Biochemist: The target is a bacterial protein predicted to have a nucleotide-binding Rossmann fold, and the binder is a nanobody.

Target sequence: MGGGESAPPEDCAAAYRLGQLIAEEGWVLLNGGRPAGIMEASAKGAKDRGGLTIGILPGNSARHASKYIDIPVVTGMGDARNVINVLTSDAVVALPGKGGTISEVALALKNGKKVVLLNFDPGKIFETYRESGLLRNAGSPEEAVKIIRNEFCSGDRGGRPAEVVKK

Starting nanobody: QVQLVESGGGLVQVGGSLRLSCVVSGSFSSNSPIGWYRQAPGKRREMVADILIGGRILYAGSVKGRFTISRDNAKKTSYLQMNNVKPEDTGVYYCRLFNGQLYWGQGTQVTVSS

Predicted complex (target, then binder):
């Protein structure tokens, strides 16, 4: 999860690296599937390492998908498709973003999903979830993956984990 | 059950050419994405070329203009034509197919000598 077309280069670089690491872990990358910002960068990173990439698209055509998406899922649901991303994911990594990103983090936490904030500070709005252990902070893609591996997956190395990366 | 068998690897001189083949046994759809990945000694596996859903072709920047991917659906085979090879092209080349799930071949070694 993170900013779209206006994402800073450093956030796109982090997303790219995160995608690479997800693929190297044998995990599946799940995101919004559009050729924009964080979504494009993370999908490219995963694809470059041969990982499986799934895009949950807001429109009604797979032609709108990033070229780095292996499995485009058309929904026609617009922003409402974010529920599919959240519920399908085993863990969520959120990169810096605005209200849409905050909304998706809230949705994930409300549904008991574990969330890692990667270089993203939404303030204290989610502090209760930090205390409960659902919400963690990471300063690097490597740290985010370690948190997911060690704390969220209990050593399971199979292709179970999915990660949602938003614009 | 789907299996992928790569062939055509071997020793090739810098600037030379080599053609890799990947034969698919079992279920195979003409729309299944199929591509080539490679792993150099001491490095992580990387994409080389991929035929996507709808037939669009994607190349890694390091091989664009030198390598050509193709497929023959009747023979259930993907080809990677490697031209003007460089030492950095040395590695094990793996075929990758998505057909309901991901399938990988065993790999074929390509060694580029000076």
């Amino acid at each position: 999860m993170g900013g779209g077309e206006s994402a800073p280069p450093e956030d796109c670089a982090a997303a790219y690296r995160l995608g690479q690491l997800i693929a190297e872990e044998g995990w599946v990358l799940l995101n919004g599937g559009r050729p924009a910002g964080i979504m494009e960068a993370s999908a490219k990173g995963a694809k470059d390492r041969g990982g499986l990439t799934i895009g949950i698209l807001p429109g009604n055509s797979a032609r709108h998908a990033s070229k780095y998406i292996d499995i485009p899922v058309v929904t026609g649901m617009g922003d409402a498709r974010n529920v599919i991303n959240v519920l399908t994911s085993d863990a969520v990594v959120a990169l810096p973003g605005k209200g849409g990103t905050i909304s998706e983090v809230a949705l994930a936490l409300k549904n008991g999903k574990k969330v890692v904030l990667l270089n993203f500070d939404p303030g204290k709005i989610f502090e209760t979830y930090r205390e409960s252990g659902l919400l963690r902070n990471a300063g690097s893609p490597e740290e985010a993956v370690k948190i997911i591996r060690n704390e969220f997956c209990s050593g399971d190395r199979g292709g179970r984990p999915a990660e949602v990366v938003k614009k | 059950q789907v299996q992928l068998v790569e062939s055509g690897g071997g020793l090739v001189q810098v600037g030379g050419s080599l053609r890799l083949s990947c034969v698919v046994s079992g279920s195979f759809s003409s729309n299944s994405p199929i591509g080539w990945y490679r792993q150099a000694p001491g490095k992580r596996r990387e994409m080389v070329a991929d035929i996507l859903i709808g037939g669009r072709i994607l190349y890694a920047g390091s091989v664009k203009g030198r390598f050509t991917i193709s497929r023959d659906n009747a023979k259930k085979t993907s080809y990677l034509q490697m031209n003007n090879v460089k030492p950095e092209d040395t590695g094990v080349y793996y075929c990758r197919l998505f057909n309901g799930q991901l399938y990988w071949g065993q790999g074929t070694q390509v060694t580029v000598s000076s």

What is the site like?

Structural biologist: It centers on the target's helical Lys47, Asp48 and Arg49, the following Gly50–Leu52 loop, and a loop and strand spanning Ala65–Pro72. Its Glu24 also takes part. Numbering is sequential along each chain, not by an antibody scheme. All the complexes are models, and their binding outcomes are predicted rather than measured.

Biochemist: Our template is the best design so far, initially the starting nanobody. What does Arg96→His in CDR3 do?

Structural biologist: The mutant is predicted to bind far worse. Arg96 hydrogen-bonds to the backbone of target Gly50 and Gly51 and forms a salt bridge with Asp70. Shorter, mostly neutral histidine probably cannot do both jobs, though the mutant cannot be placed reliably on the target.

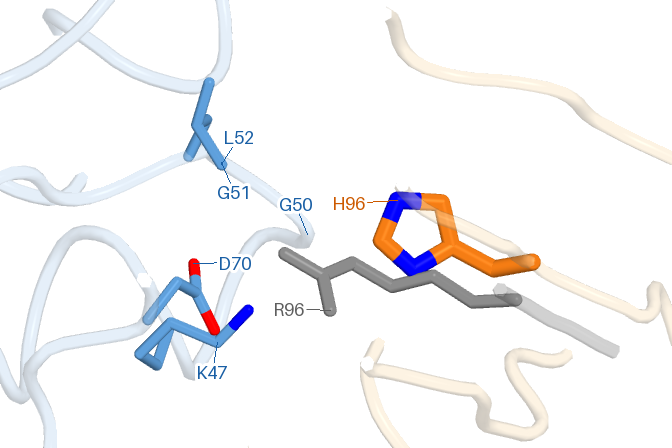
Arg96→His, with the old side chain gray, the new one orange, and target Lys47, Gly50, Gly51, Leu52 and Asp70 blue. Only one of the repeated predictions is pictured each time, with dashes for its possible hydrogen bonds; a bond that most other predictions lack is treated as absent in the text.

Biochemist: And Asp50→Leu in CDR2?

Structural biologist: That is a large predicted loss. Asp50 pairs with the positive charge of target Lys47, while lying near the negative Asp70. The mutant's binding position is uncertain, but losing the salt bridge presumably costs more than easing that repulsion saves.

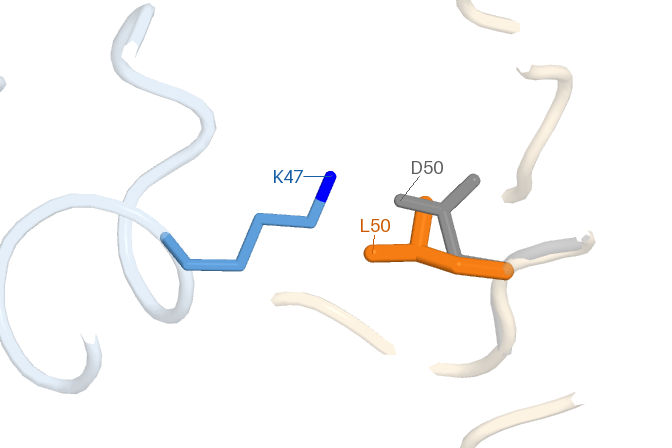
Asp50→Leu, overlaid on the template's pose, beside target Lys47.

Biochemist: What about Leu52→Met in the nanobody's CDR2?

Structural biologist: Predicted affinity is much higher, and this becomes the template. Leucine only grazes target Lys47 and Lys67, whereas methionine rests against Lys47 and Asp70. Binder Leu58 also gains contact with Lys47. The longer, unbranched chain seems to reach surface that leucine misses.

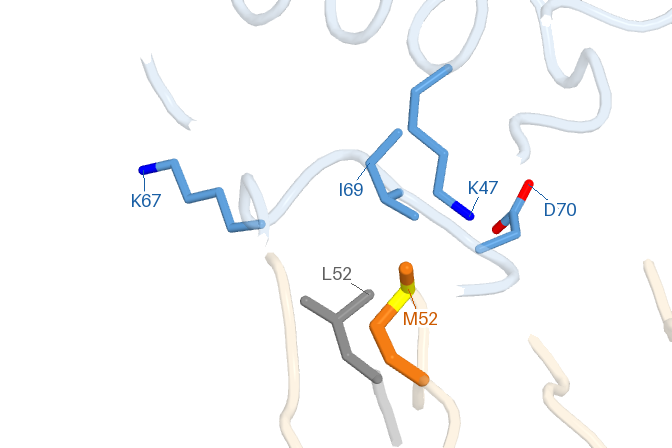
Leu52→Met with target Lys47, Lys67, Ile69 and Asp70.

Biochemist: How does Phe98→Tyr in CDR3 fare?

Structural biologist: It is predicted to be harmless but no better, so the template stays. Both rings lie against target Leu52 and Ile71, and the added hydroxyl finds no evident partner.

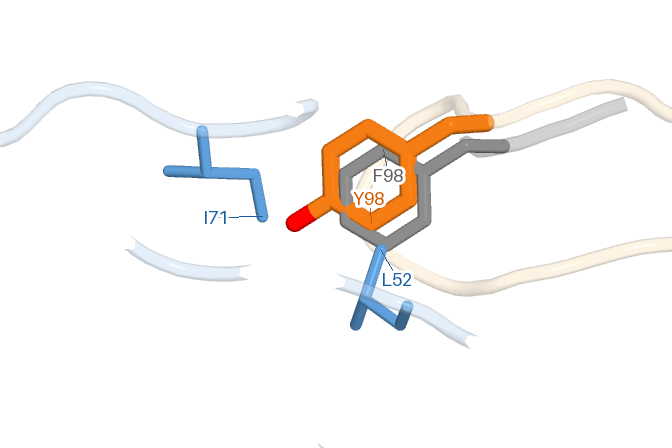
Phe98→Tyr beside target Leu52 and Ile71.

Biochemist: And Leu102→Ile, in the same loop?

Structural biologist: This mutant is predicted to bind worse. In the current template Leu102 just brushes target Gly50, while isoleucine settles against target Leu52. That added contact does not explain the loss.

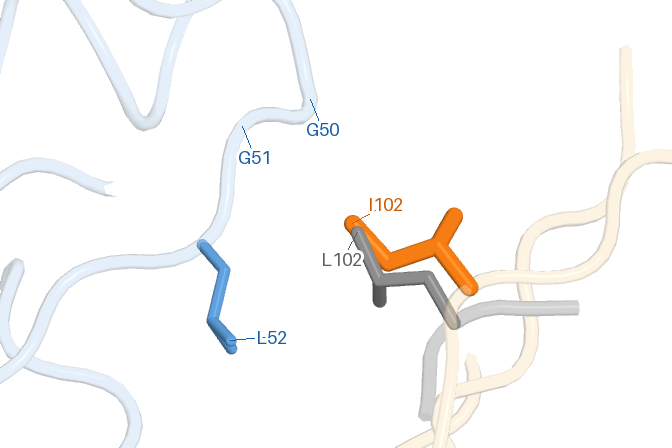
Leu102→Ile with target Gly50, Gly51 and Leu52.

Biochemist: What happens with Asp50→Glu?

Structural biologist: Predicted affinity is lower. The salt bridge to target Lys47 survives, as does the closeness to Asp70, but binder Met47 loses its packing against Lys47, and binder Arg96 its packing against Gly50. The extra methylene may unsettle its neighbors, suggesting that length matters alongside charge.

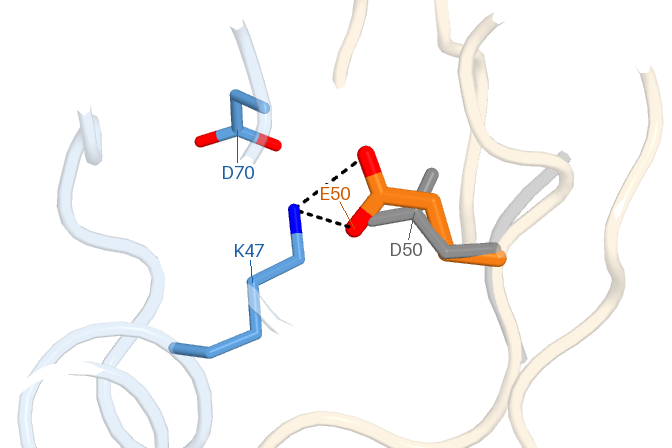
Asp50→Glu near target Lys47 and Asp70.

Biochemist: What does Ser32→Asn in CDR1 bring?

Structural biologist: A predicted gain, so it joins Met52 in the template. Neither residue touches the target consistently, which leaves the improvement unexplained.

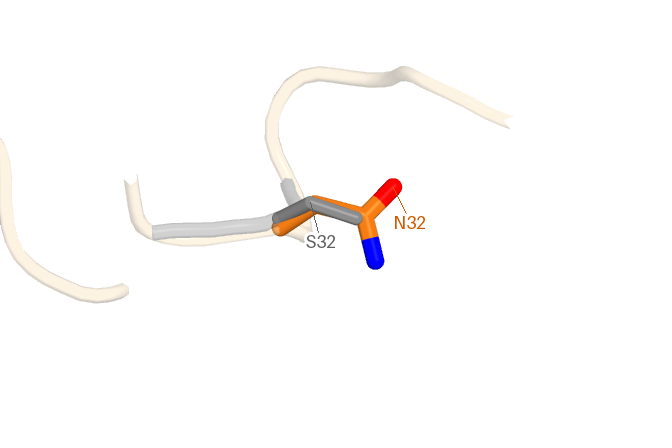
Ser32→Asn, with no target residue near enough to show.

Biochemist: How about Ile53→Trp in CDR2?

Structural biologist: It is predicted to be very harmful. Like isoleucine, tryptophan hardly reaches target Asp70, and binder Leu102 loses the contact it has with target Leu52 in this template. The bulky ring may shift the nanobody without adding useful packing.

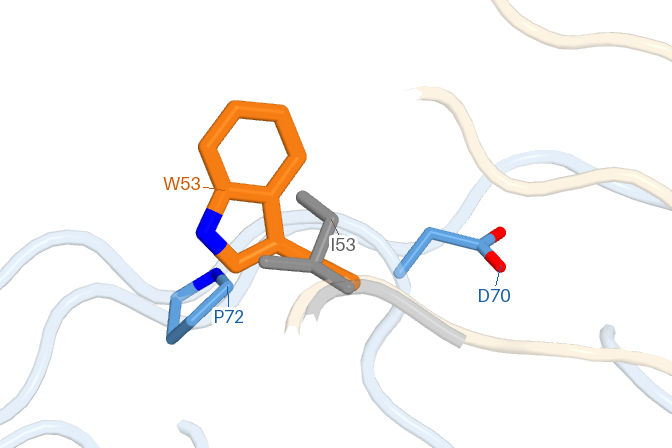
Ile53→Trp near target Asp70 and Pro72.

Biochemist: And Ile53→Tyr?

Structural biologist: That is a predicted loss too, though less severe. Tyrosine trades the faint touch on target Asp70 for packing against Pro72, and binder Tyr37 gains a hydrogen bond to target Lys47. Yet binder Leu102 again leaves target Leu52, so either aromatic may disturb the fit of CDR3.

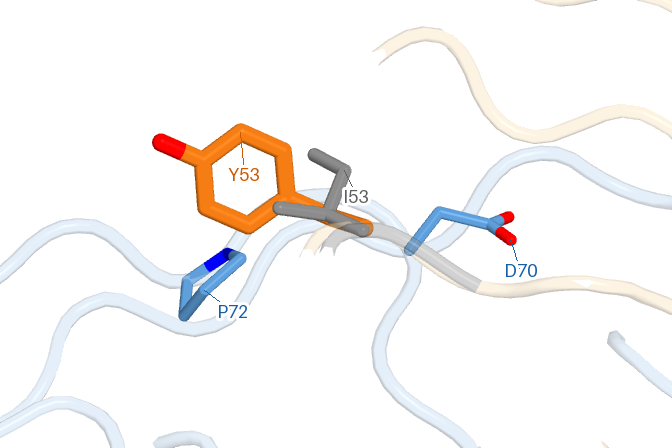
Ile53→Tyr near target Asp70 and Pro72.

Biochemist: What comes of Phe98→Ala?

Structural biologist: The mutant is predicted to bind better and becomes the template. The ring's contacts with target Leu52 and Ile71 go, and alanine meets Asp70 instead. Binder Pro33 now packs against target Asp70 and binder Ile53 against Pro72, while binder Tyr37 hydrogen-bonds to the backbone of Lys47. Binder Met47 does lose contact with that lysine, but removing the ring may let the surfaces sit closer overall.

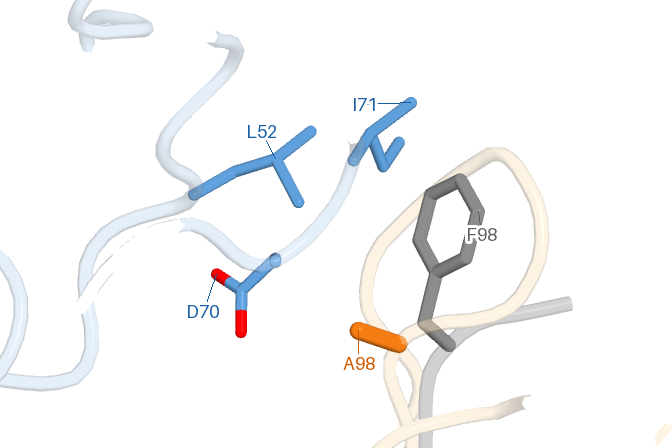
Phe98→Ala with target Leu52, Asp70 and Ile71.

Biochemist: How does Leu102→His compare?

Structural biologist: Its predicted affinity is far lower. Leu102 now nestles against target Gly51 and Leu52, a nonpolar patch that probably suits a polar ring poorly. The mutant has no dependable modeled position, so its contacts are unknown.

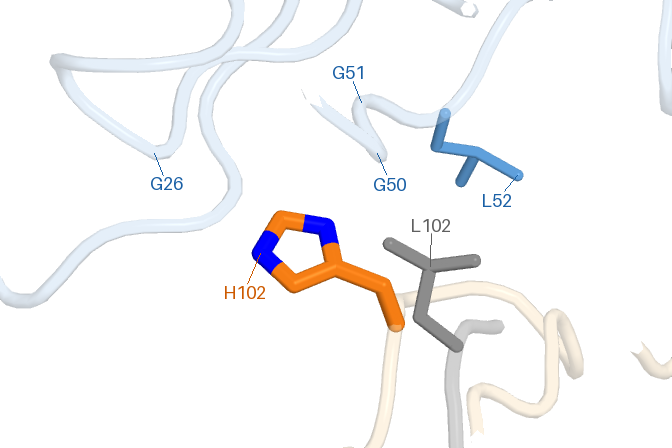
Leu102→His with target Gly26, Gly50, Gly51 and Leu52.

Biochemist: And Gly54→Asn in CDR2?

Structural biologist: Predicted binding is essentially unchanged, so glycine stays. It has no lasting target contact, whereas asparagine hydrogen-bonds to the backbone of target Ala62. That bond may merely repay the cost of displacing water.

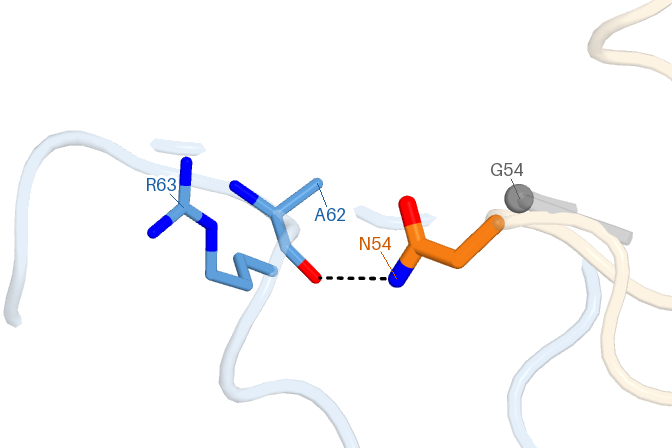
Gly54→Asn beside target Ala62 and Arg63.

Biochemist: What about Gln101→Arg in CDR3?

Structural biologist: The edit is predicted to be neutral and is not kept. Both side chains only skim target Leu52, and the new charge gains no partner.

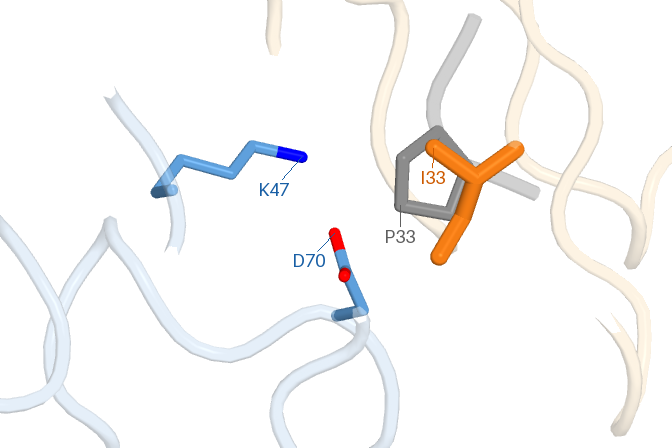
Gln101→Arg near target Leu52.

Biochemist: What does Pro33→Ile in CDR1 do?

Structural biologist: It causes a large predicted loss. Either residue lies against target Asp70, but binder Ile53 parts from target Pro72, and binder Leu58 from Lys47. Proline's compact, rigid ring may support the arrangement that brings CDR2 close.

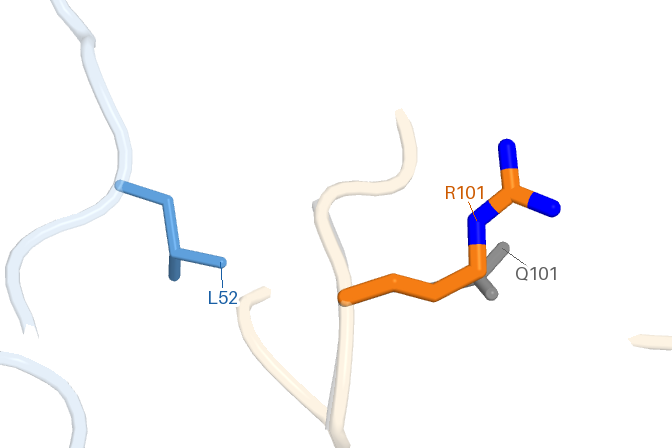
Pro33→Ile with target Lys47 and Asp70.

Biochemist: And next door, Ile34→Met?

Structural biologist: Predicted affinity stays about level, and the template is unchanged. That fits a position where neither residue keeps contact with the target.

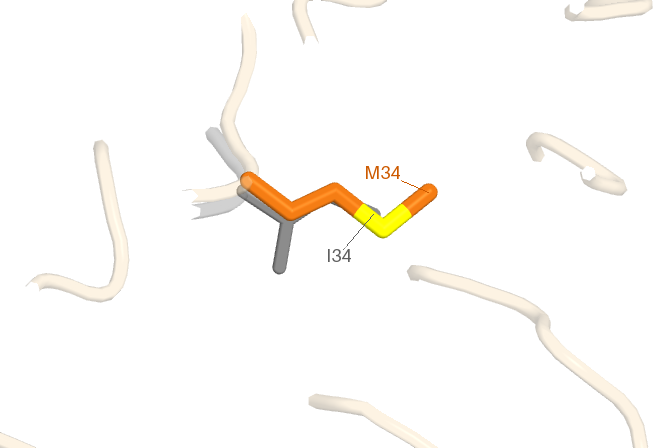
Ile34→Met, with no target residue close enough to appear.

Biochemist: What is the effect of Met52→Asp?

Structural biologist: The mutant is predicted to bind much worse. Met52 now spans target Lys47, Tyr68 and Asp70, while aspartate only grazes Lys67. Binder Leu58 also loses contact with Lys47. Aspartate is probably too short, and its charge may be unwelcome near target Asp70.

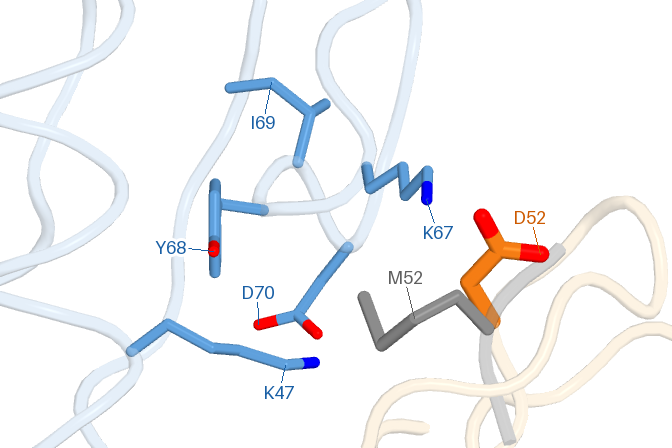
Met52→Asp with target Lys47, Lys67, Tyr68, Ile69 and Asp70.

Biochemist: Which design comes out best?

Structural biologist: Ser32→Asn/Leu52→Met/Phe98→Ala. It is predicted to bind far better than the starting nanobody, and its interface is modeled with confidence.

Final sequence: QVQLVESGGGLVQVGGSLRLSCVVSGSFSSNNPIGWYRQAPGKRREMVADIMIGGRILYAGSVKGRFTISRDNAKKTSYLQMNNVKPEDTGVYYCRLANGQLYWGQGTQVTVSS

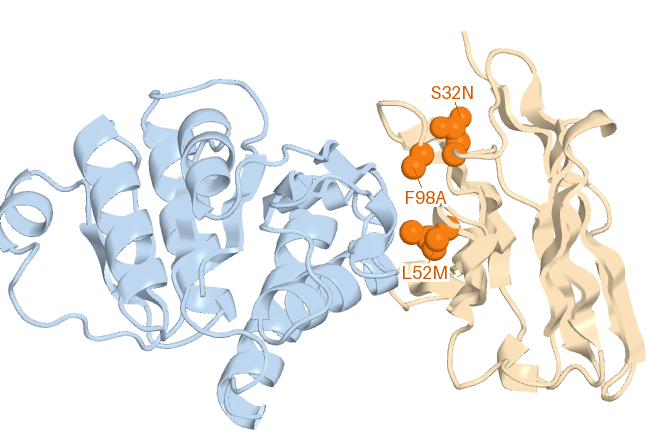
The final complex, with the target pale blue, the nanobody pale orange and the changed side chains as orange spheres.

Biochemist: So what does this target want from a binder?

Structural biologist: The predictions favor two matched charges: a short acid at binder position 50 for target Lys47, and arginine at 96 for Asp70 and the backbone of Gly50 and Gly51. Around them, they favor a long, flexible methionine at binder position 52, a small alanine at 98, proline at 33, isoleucine at 53 and leucine at 102. Asparagine at 32 is preferred for reasons that remain unclear.

The nanobody's framework also contributes in the models. Its Arg44 pairs with target Glu24, its Met47 bonds backbone to backbone with Asp48, and its Tyr37 and Trp104 rest on Gly50. In CDR2, Arg56 and Leu58 cover the target's Lys67 loop. No mutant tests these positions.

The predictions argue against removing either matched charge, lengthening the acid at binder position 50, putting an acid at 52 or a large aromatic at 53, and swapping in isoleucine at 33 or isoleucine or histidine at 102. They seem to reward the fit of the whole surface more than any single added contact.